# Mutating a nanobody against a STAS/SEC14 domain protein

The target is a STAS/SEC14 domain-containing protein from a Rhodospirillaceae bacterium, or possibly a single domain of that protein. The binding site spans a partly hydrophobic face of strands, a neighbouring helix and several loops.

Target sequence: MTERGGAGGLAHGIDRGVTYRIDPDRRLVVVTYIGAVTLDDIRTAQQMARADPAFDPGFAVLMDGLHADFSALSAEDLAKIARATPSARGGRRAIVVDTQLNYGLARMFSSISEAQGQGFPFALFDNLEDALRWLNG

Starting nanobody: QVQLQESGGGLVQAGGSLRLSCAASGTNVEYRGMGWYRQAPGKQREWVAGILYSGITLYADFVKGRFTISRDNAKNTVFLQMNSLKPEDTAVYYCNRMGPDLRTGLGPWGKGTQVTVSS

In silico complex, binder last:
Amino acid sequence: MTERGGAGGLAHGIDRGVTYRIDPDRRLVVVTYIGAVTLDDIRTAQQMARADPAFDPGFAVLMDGLHADFSALSAEDLAKIARATPSARGGRRAIVVDTQLNYGLARMFSSISEAQGQGFPFALFDNLEDALRWLNG
Amino acid sequence: QVQLQESGGGLVQAGGSLRLSCAASGTNVEYRGMGWYRQAPGKQREWVAGILYSGITLYADFVKGRFTISRDNAKNTVFLQMNSLKPEDTAVYYCNRMGPDLRTGLGPWGKGTQVTVSS
Repeated sequence: MTERGGAGGLAHGIDRGVTYRIDPDRRLVVVTYIGAVTLDDIRTAQQMARADPAFDPGFAVLMDGLHADFSALSAEDLAKIARATPSARGGRRAIVVDTQLNYGLARMFSSISEAQGQGFPFALFDNLEDALRWLNG
Repeated sequence: QVQLQESGGGLVQAGGSLRLSCAASGTNVEYRGMGWYRQAPGKQREWVAGILYSGITLYADFVKGRFTISRDNAKNTVFLQMNSLKPEDTAVYYCNRMGPDLRTGLGPWGKGTQVTVSS
């Protein structure tokens, strides 16, 4: 399993960052968020992952945010992220958060999912096991 | 039921090393962020290190490169390699599942393993 660098970086003793790894055997990109996450962190991680030679737009994406605080993101920020995710490629995206810490994100995500209807490739979970199961289904 | 069994502590001279182990059951150490915590007499339990699903490791500032957290997913076990030990590292060490802020363990707590560093 190969890990590549991402936005914000992770260093010894740092409580904030974002990074990714690509697992070709599982056809999976894992993006890990820690601490307070900004839109720029998400954009940079996406750009770096897409430029990675191992990247395949058909891979599923697991966004592991169990230890992340997304409260700085607005509904407009989420809409920008959703628009930047091309619907023609088909890869599923699961976002895992602690929903008590990220209650606002969960509410905004629910509204965007309802508005976009069928074919919306994102789902929000509060645990990794359910997210991974959904990504395989 | 989550059960956590810590081992590997002992008495060691300053500058020495110890390797702690945490055997877990009732939780999957790969899918659950796992951490090491410590508690000295009369003090609050404090976070030492963590390891996440992706394999990313995180450390409290006081570690300063001296400790390394790792895991063996097949044995459902987490480790803490402790080098260059100092008397201020003397504490009971515990493992646990990390909460959303990393520094809060979810419980239940094991008995811990005593680490005593002599000057």

Residues are numbered sequentially along each chain, without an antibody numbering scheme. Of the nanobody's three binding loops, CDR1 meets the helix, CDR2 covers the strands, and CDR3 lies beside target His67. All structures and binding outcomes here are computed predictions, not laboratory measurements.

Each variant mutates the current lead, the best design so far, beginning with the starting nanobody.

## 1. Positions 52 and 59

Leu52 to Ser and Tyr59 to Ala shrink two CDR2 side chains. Leu52 rests against target Ile34 and His67, and Tyr59 against target His12. The pair is predicted to impair binding severely, and no reliable binding mode emerges. Lost packing is a likely cause, though either mutation could be responsible.

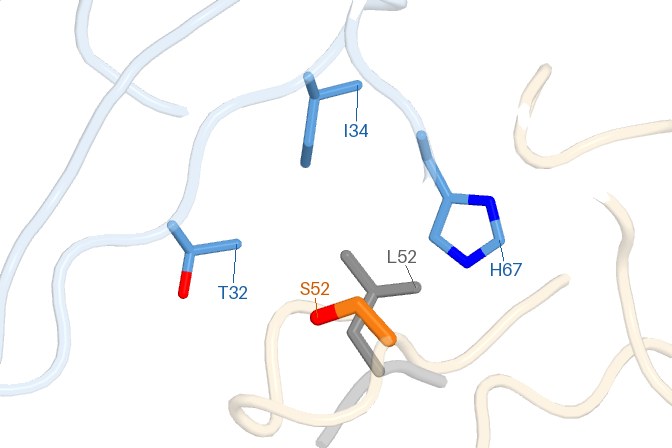
Leu52 to Ser, overlaid on the lead's pose near target Thr32, Ile34 and His67, with the old side chain gray, the new orange and target residues blue. These views use one predicted model apiece and draw its polar contacts as dashes; the description keeps to bonds found in a majority of the models.

## 2. Positions 31, 52, 53 and 102

This variant combines Tyr31 to Val, Leu52 to Arg, Tyr53 to Asp and Leu102 to Asn. Tyr31 touches target Glu129 and Leu132, both binder leucines touch target His67, and Tyr53 covers target Val30, Leu62, Leu128 and Leu132. A much weaker binder is expected, with no dependable placement. Putting aspartate against that hydrophobic patch is one plausible cost among several.

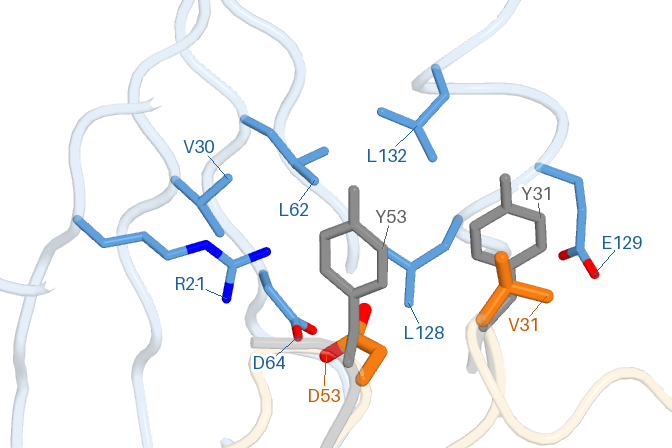
Tyr53 to Asp and Tyr31 to Val, overlaid on the lead's pose near target Val30, Leu62, Glu129 and Leu132.

## 3. Positions 52, 53, 98 and 102

Leu52 to Arg now accompanies Tyr53 to Phe, Met98 to Leu and Leu102 to Phe. Tyr53 occupies the hydrophobic patch, while the others contact target His67, Met98 only faintly. Together they are predicted to impair binding greatly. The complex is too uncertain to interpret, but bulkier side chains might crowd that histidine.

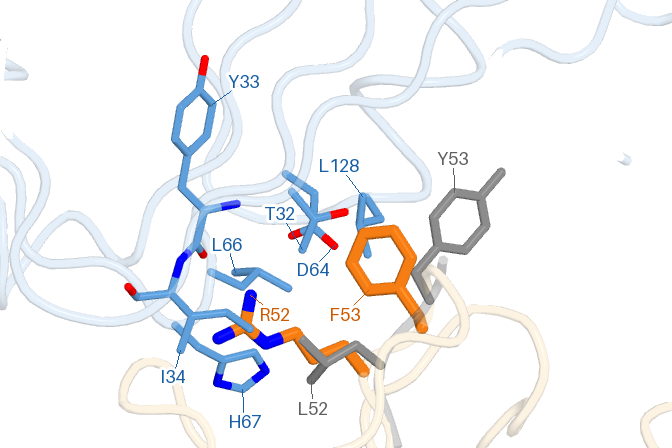
Tyr53 to Phe and Leu52 to Arg, overlaid on the lead's pose near target Ile34, His67 and Leu128.

## 4. Positions 54 and 55

Ser54 to Gln and Gly55 to Lys alter adjacent CDR2 residues. Ser54 hydrogen-bonds to target Thr32 and makes a backbone hydrogen bond with target Arg21; Gly55 has no steady partner. The variant is expected to be a far weaker binder and cannot be placed reliably. Glutamine may be too long, or the arginine may repel lysine.

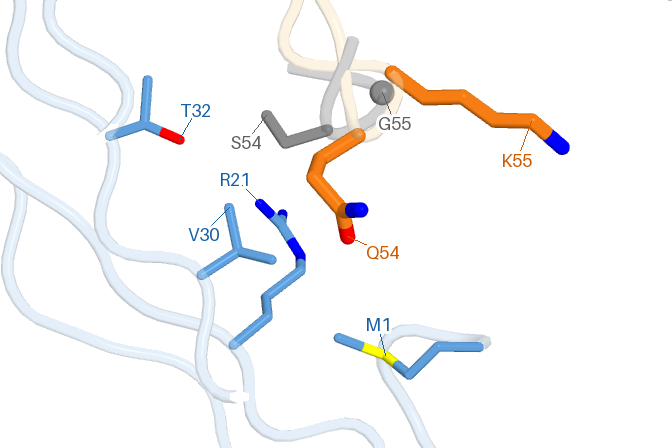
Ser54 to Gln and Gly55 to Lys, with target Arg21, Val30 and Thr32.

## 5. Positions 53, 56, 98 and 100

Tyr53 to Phe joins Ile56 to Arg, Met98 to Ala and Pro100 to Ala. Their original target partners are, respectively, the hydrophobic patch, Thr19 and Thr32, His67, and Asp98. Binding is predicted to be badly impaired. With no trustworthy pose, contacts cannot identify the cause.

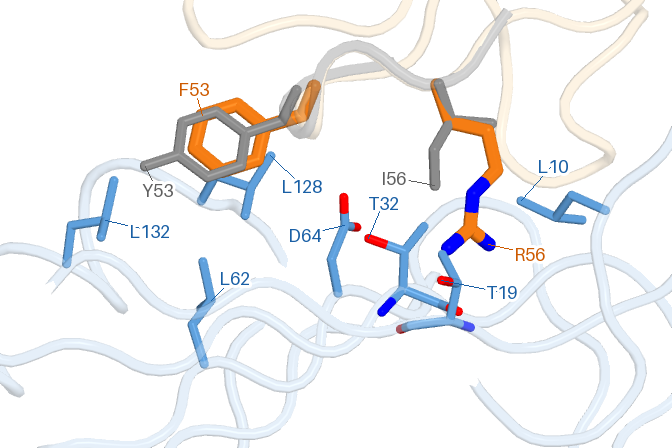
Tyr53 to Phe and Ile56 to Arg, overlaid on the lead's pose near target Thr19, Thr32 and Leu62.

## 6. Positions 31, 52, 54 and 56

The mutations are Tyr31 to Trp, Leu52 to Trp, Ser54 to Asn and Ile56 to Val. Tyr31 meets the target helix, and the others reach target strand residues including Thr32 and Ile34. The set is predicted to impair binding sharply, leaving the pose unresolved. Three side chains grow, so crowding is possible.

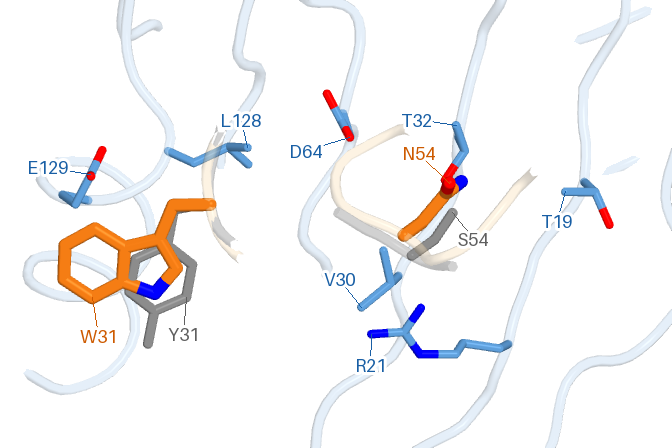
Tyr31 to Trp and Ser54 to Asn, overlaid on the lead's pose near target Arg21, Thr32 and Glu129.

## 7. Position 99

Gly99 to Tyr replaces a CDR3 residue whose backbone hydrogen-bonds to target His67. This alone is expected to give a much weaker binder. No convincing complex results, perhaps because this loop conformation cannot accommodate a large ring.

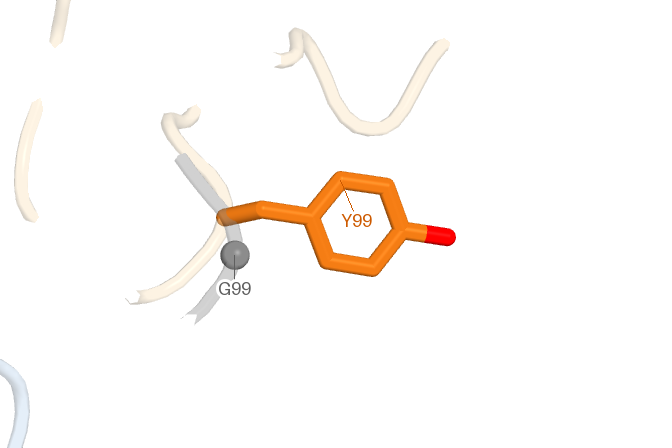
Gly99 to Tyr, with no target residue close enough to draw.

## 8. Position 31

Tyr31 to Arg replaces the CDR1 ring lying on target Glu129 and Leu132. It is predicted to impair binding greatly, and the pose becomes uncertain. Although arginine could pair with glutamate, hydrophobic packing on the helix appears to matter more.

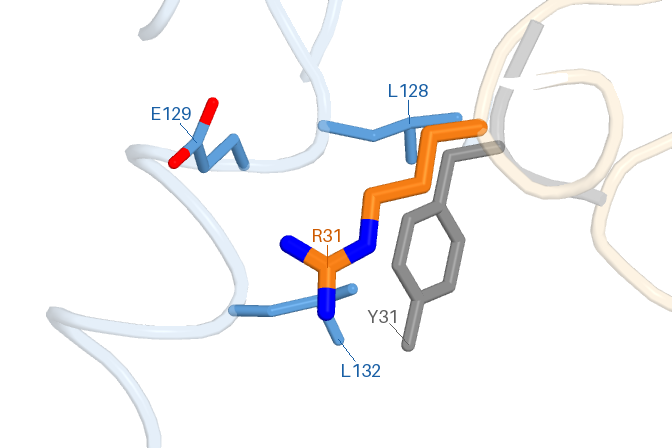
Tyr31 to Arg, with target Leu128, Glu129 and Leu132.

## 9. Positions 31 and 100

Tyr31 to Ile changes the same helix contact, while Pro100 to Asn changes the residue against target Asp98. The variant is expected to be a weaker binder.

Ile31 still covers the helix, and Asn100 hydrogen-bonds to target Asp98 and makes a backbone hydrogen bond with target His67. However, Leu52 and Leu58 lose target Ile34, and Ser54 loses its bond to target Thr32. These CDR2 losses may outweigh the new bonds.

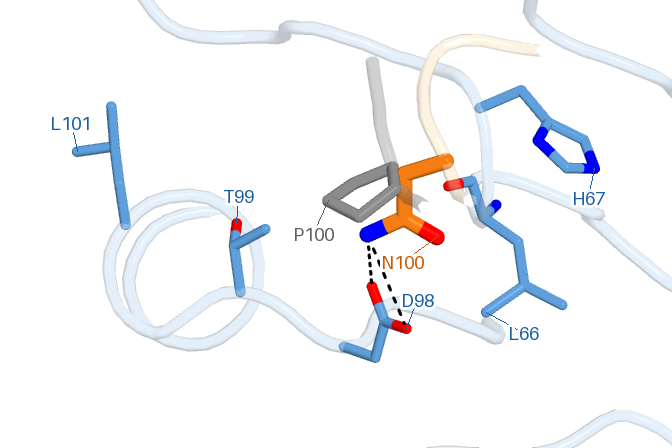
Pro100 to Asn, with target His67, Asp98 and Leu101.

## 10. Positions 30 and 58

Glu30 to Asp shortens a CDR1 residue that grazes target Arg26, and Leu58 to Tyr enlarges a CDR2 residue on target Ile34. A far weaker binder is expected, without a reliable pose. Tyrosine may fit poorly, but the two effects cannot be separated.

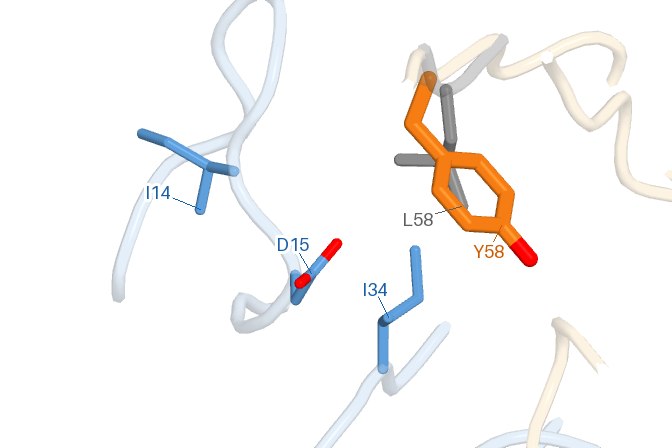
Leu58 to Tyr, overlaid on the lead's pose near target Ile14, Asp15 and Ile34.

## 11. Positions 53 and 101

Tyr53 to Phe removes a hydroxyl at the hydrophobic patch, and Asp101 to Pro changes a CDR3 residue without steady contacts. The pair is predicted to improve binding and becomes the current lead.

Phe53 keeps the same partners, while Pro101 has none. Met98 gains a backbone hydrogen bond to target His67, and Trp47 reaches target Ile14, although some CDR2 contacts with target Thr32 and Ile34 disappear. Phenylalanine may better suit the nonpolar patch, or proline may stiffen CDR3 usefully. Phe53 also appears in variants 3 and 5, suggesting that its companions cause the losses there.

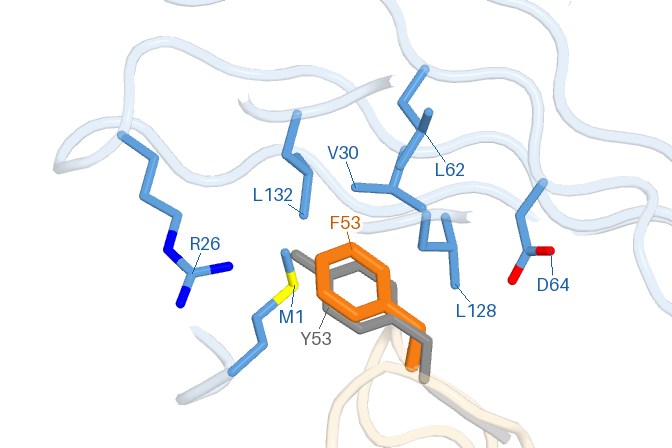
Tyr53 to Phe, with target Val30, Leu62, Leu128 and Leu132.

## 12. Position 99

Gly99 to Ala adds a methyl group where the backbone bonds to target His67. This is predicted to impair binding severely. The nanobody shifts, and both Ala99 and Met98 lack their former bonds to that histidine. Glycine may allow a backbone shape that this version of CDR3 needs.

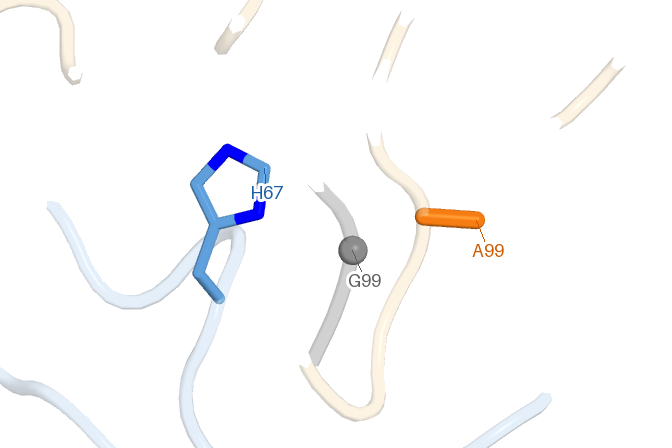
Gly99 to Ala, with target His67.

## 13. Positions 29, 54, 99 and 100

This variant carries Val29 to Ile, Ser54 to Pro, Gly99 to Val and Pro100 to Gly. Val29 in CDR1 has no steady contact; Ser54 and Gly99 make backbone hydrogen bonds with target Arg21 and His67, respectively. Pro100 touches target His67, Ala68, Asp98 and Leu101. The result is expected to be a stronger binder, and all four mutations enter the current lead.

In a shifted pose, Pro54 keeps the backbone bond and adds packing against target Arg21 and Val30. Ile29 stays out of contact, and Val99 and Gly100 only brush the target, but Pro101 reaches target Ala68 and Leu58 regains target Ile34. Gly100 may supply the flexibility lost at position 99, though no mutation can be credited individually.

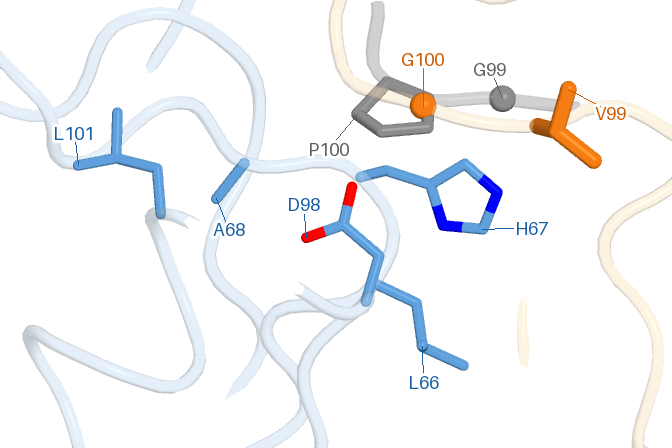
Pro100 to Gly and Gly99 to Val, with target Leu66, His67, Ala68 and Asp98.

## 14. Positions 99 and 101

Val99 to Gly and Pro101 to Asp restore two starting residues. Val99 skims target His67, while Pro101 sits on target Ala68 and Asp69. The reversal is predicted to impair binding.

The nanobody moves, and Gly99 recovers its bond to target His67, but Met98 loses its own and Asp101 scarcely reaches the target. Losing proline's packing may contribute.

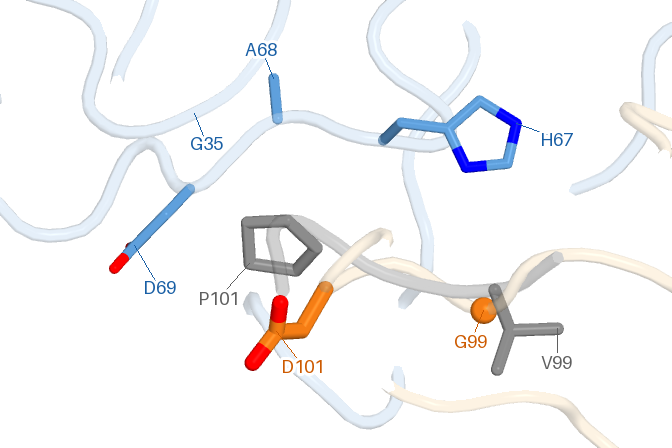
Pro101 to Asp and Val99 to Gly, with target His67, Ala68 and Asp69.

## 15. Position 55

Gly55 to Asp adds a negative charge where CDR2 lightly touches target Arg21. It is predicted to improve binding and is carried forward.

Asp55 forms salt bridges with target Arg4 and Arg21, plus a backbone hydrogen bond with the former. Glu30 and Phe53 also engage target Arg26, while Pro54 loses its backbone bond. Charge complementarity probably explains this single mutation's gain.

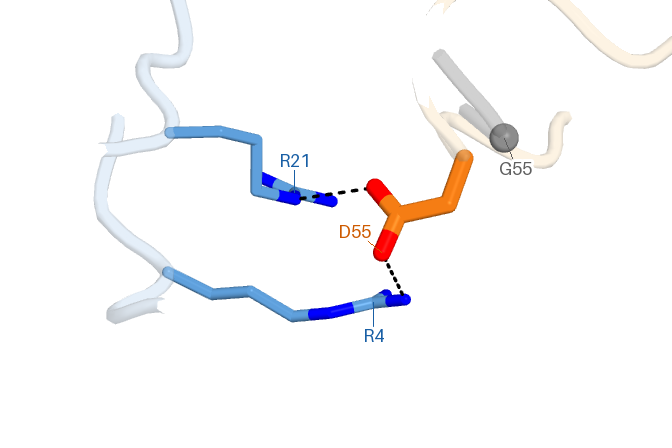
Gly55 to Asp, with target Arg4 and Arg21.

## What the target wants

Variant 15 is the best design overall, expected to be a much stronger binder than the start, with a confidently predicted interface. It carries Val29 to Ile, Tyr53 to Phe, Ser54 to Pro, Gly55 to Asp, Gly99 to Val, Pro100 to Gly and Asp101 to Pro.

Final nanobody: QVQLQESGGGLVQAGGSLRLSCAASGTNIEYRGMGWYRQAPGKQREWVAGILFPDITLYADFVKGRFTISRDNAKNTVFLQMNSLKPEDTAVYYCNRMVGPLRTGLGPWGKGTQVTVSS

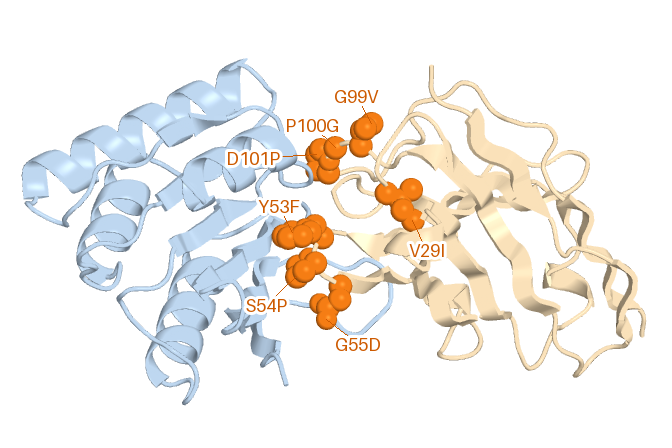
The final complex, with the target pale blue, the binder pale orange and side chains that differ from the start as orange spheres.

The predictions favor a hydrophobic centre with acidic residues at its edge. Phe53 covers the target's valine and leucine patch, Pro54 packs beside it, and Tyr31 lies on the helix. Aliphatic Leu52, Ile56 and Leu58 meet target His67 and the strands, while Asp55 and Glu30 pair with target arginines.

In CDR3, they favor a shape that lets Met98 make its backbone bond with target His67, Pro101 rest on that loop, and Arg103 hydrogen-bond to the backbone of target Asp15.

They disfavor arginine at position 31 and replacing Gly99 alone with alanine or tyrosine. Evidence from combined mutations also argues, less firmly, against charges at 52, 53 and 56, longer polar residues at 54, lysine at 55, and aromatic bulk at 52 or 58.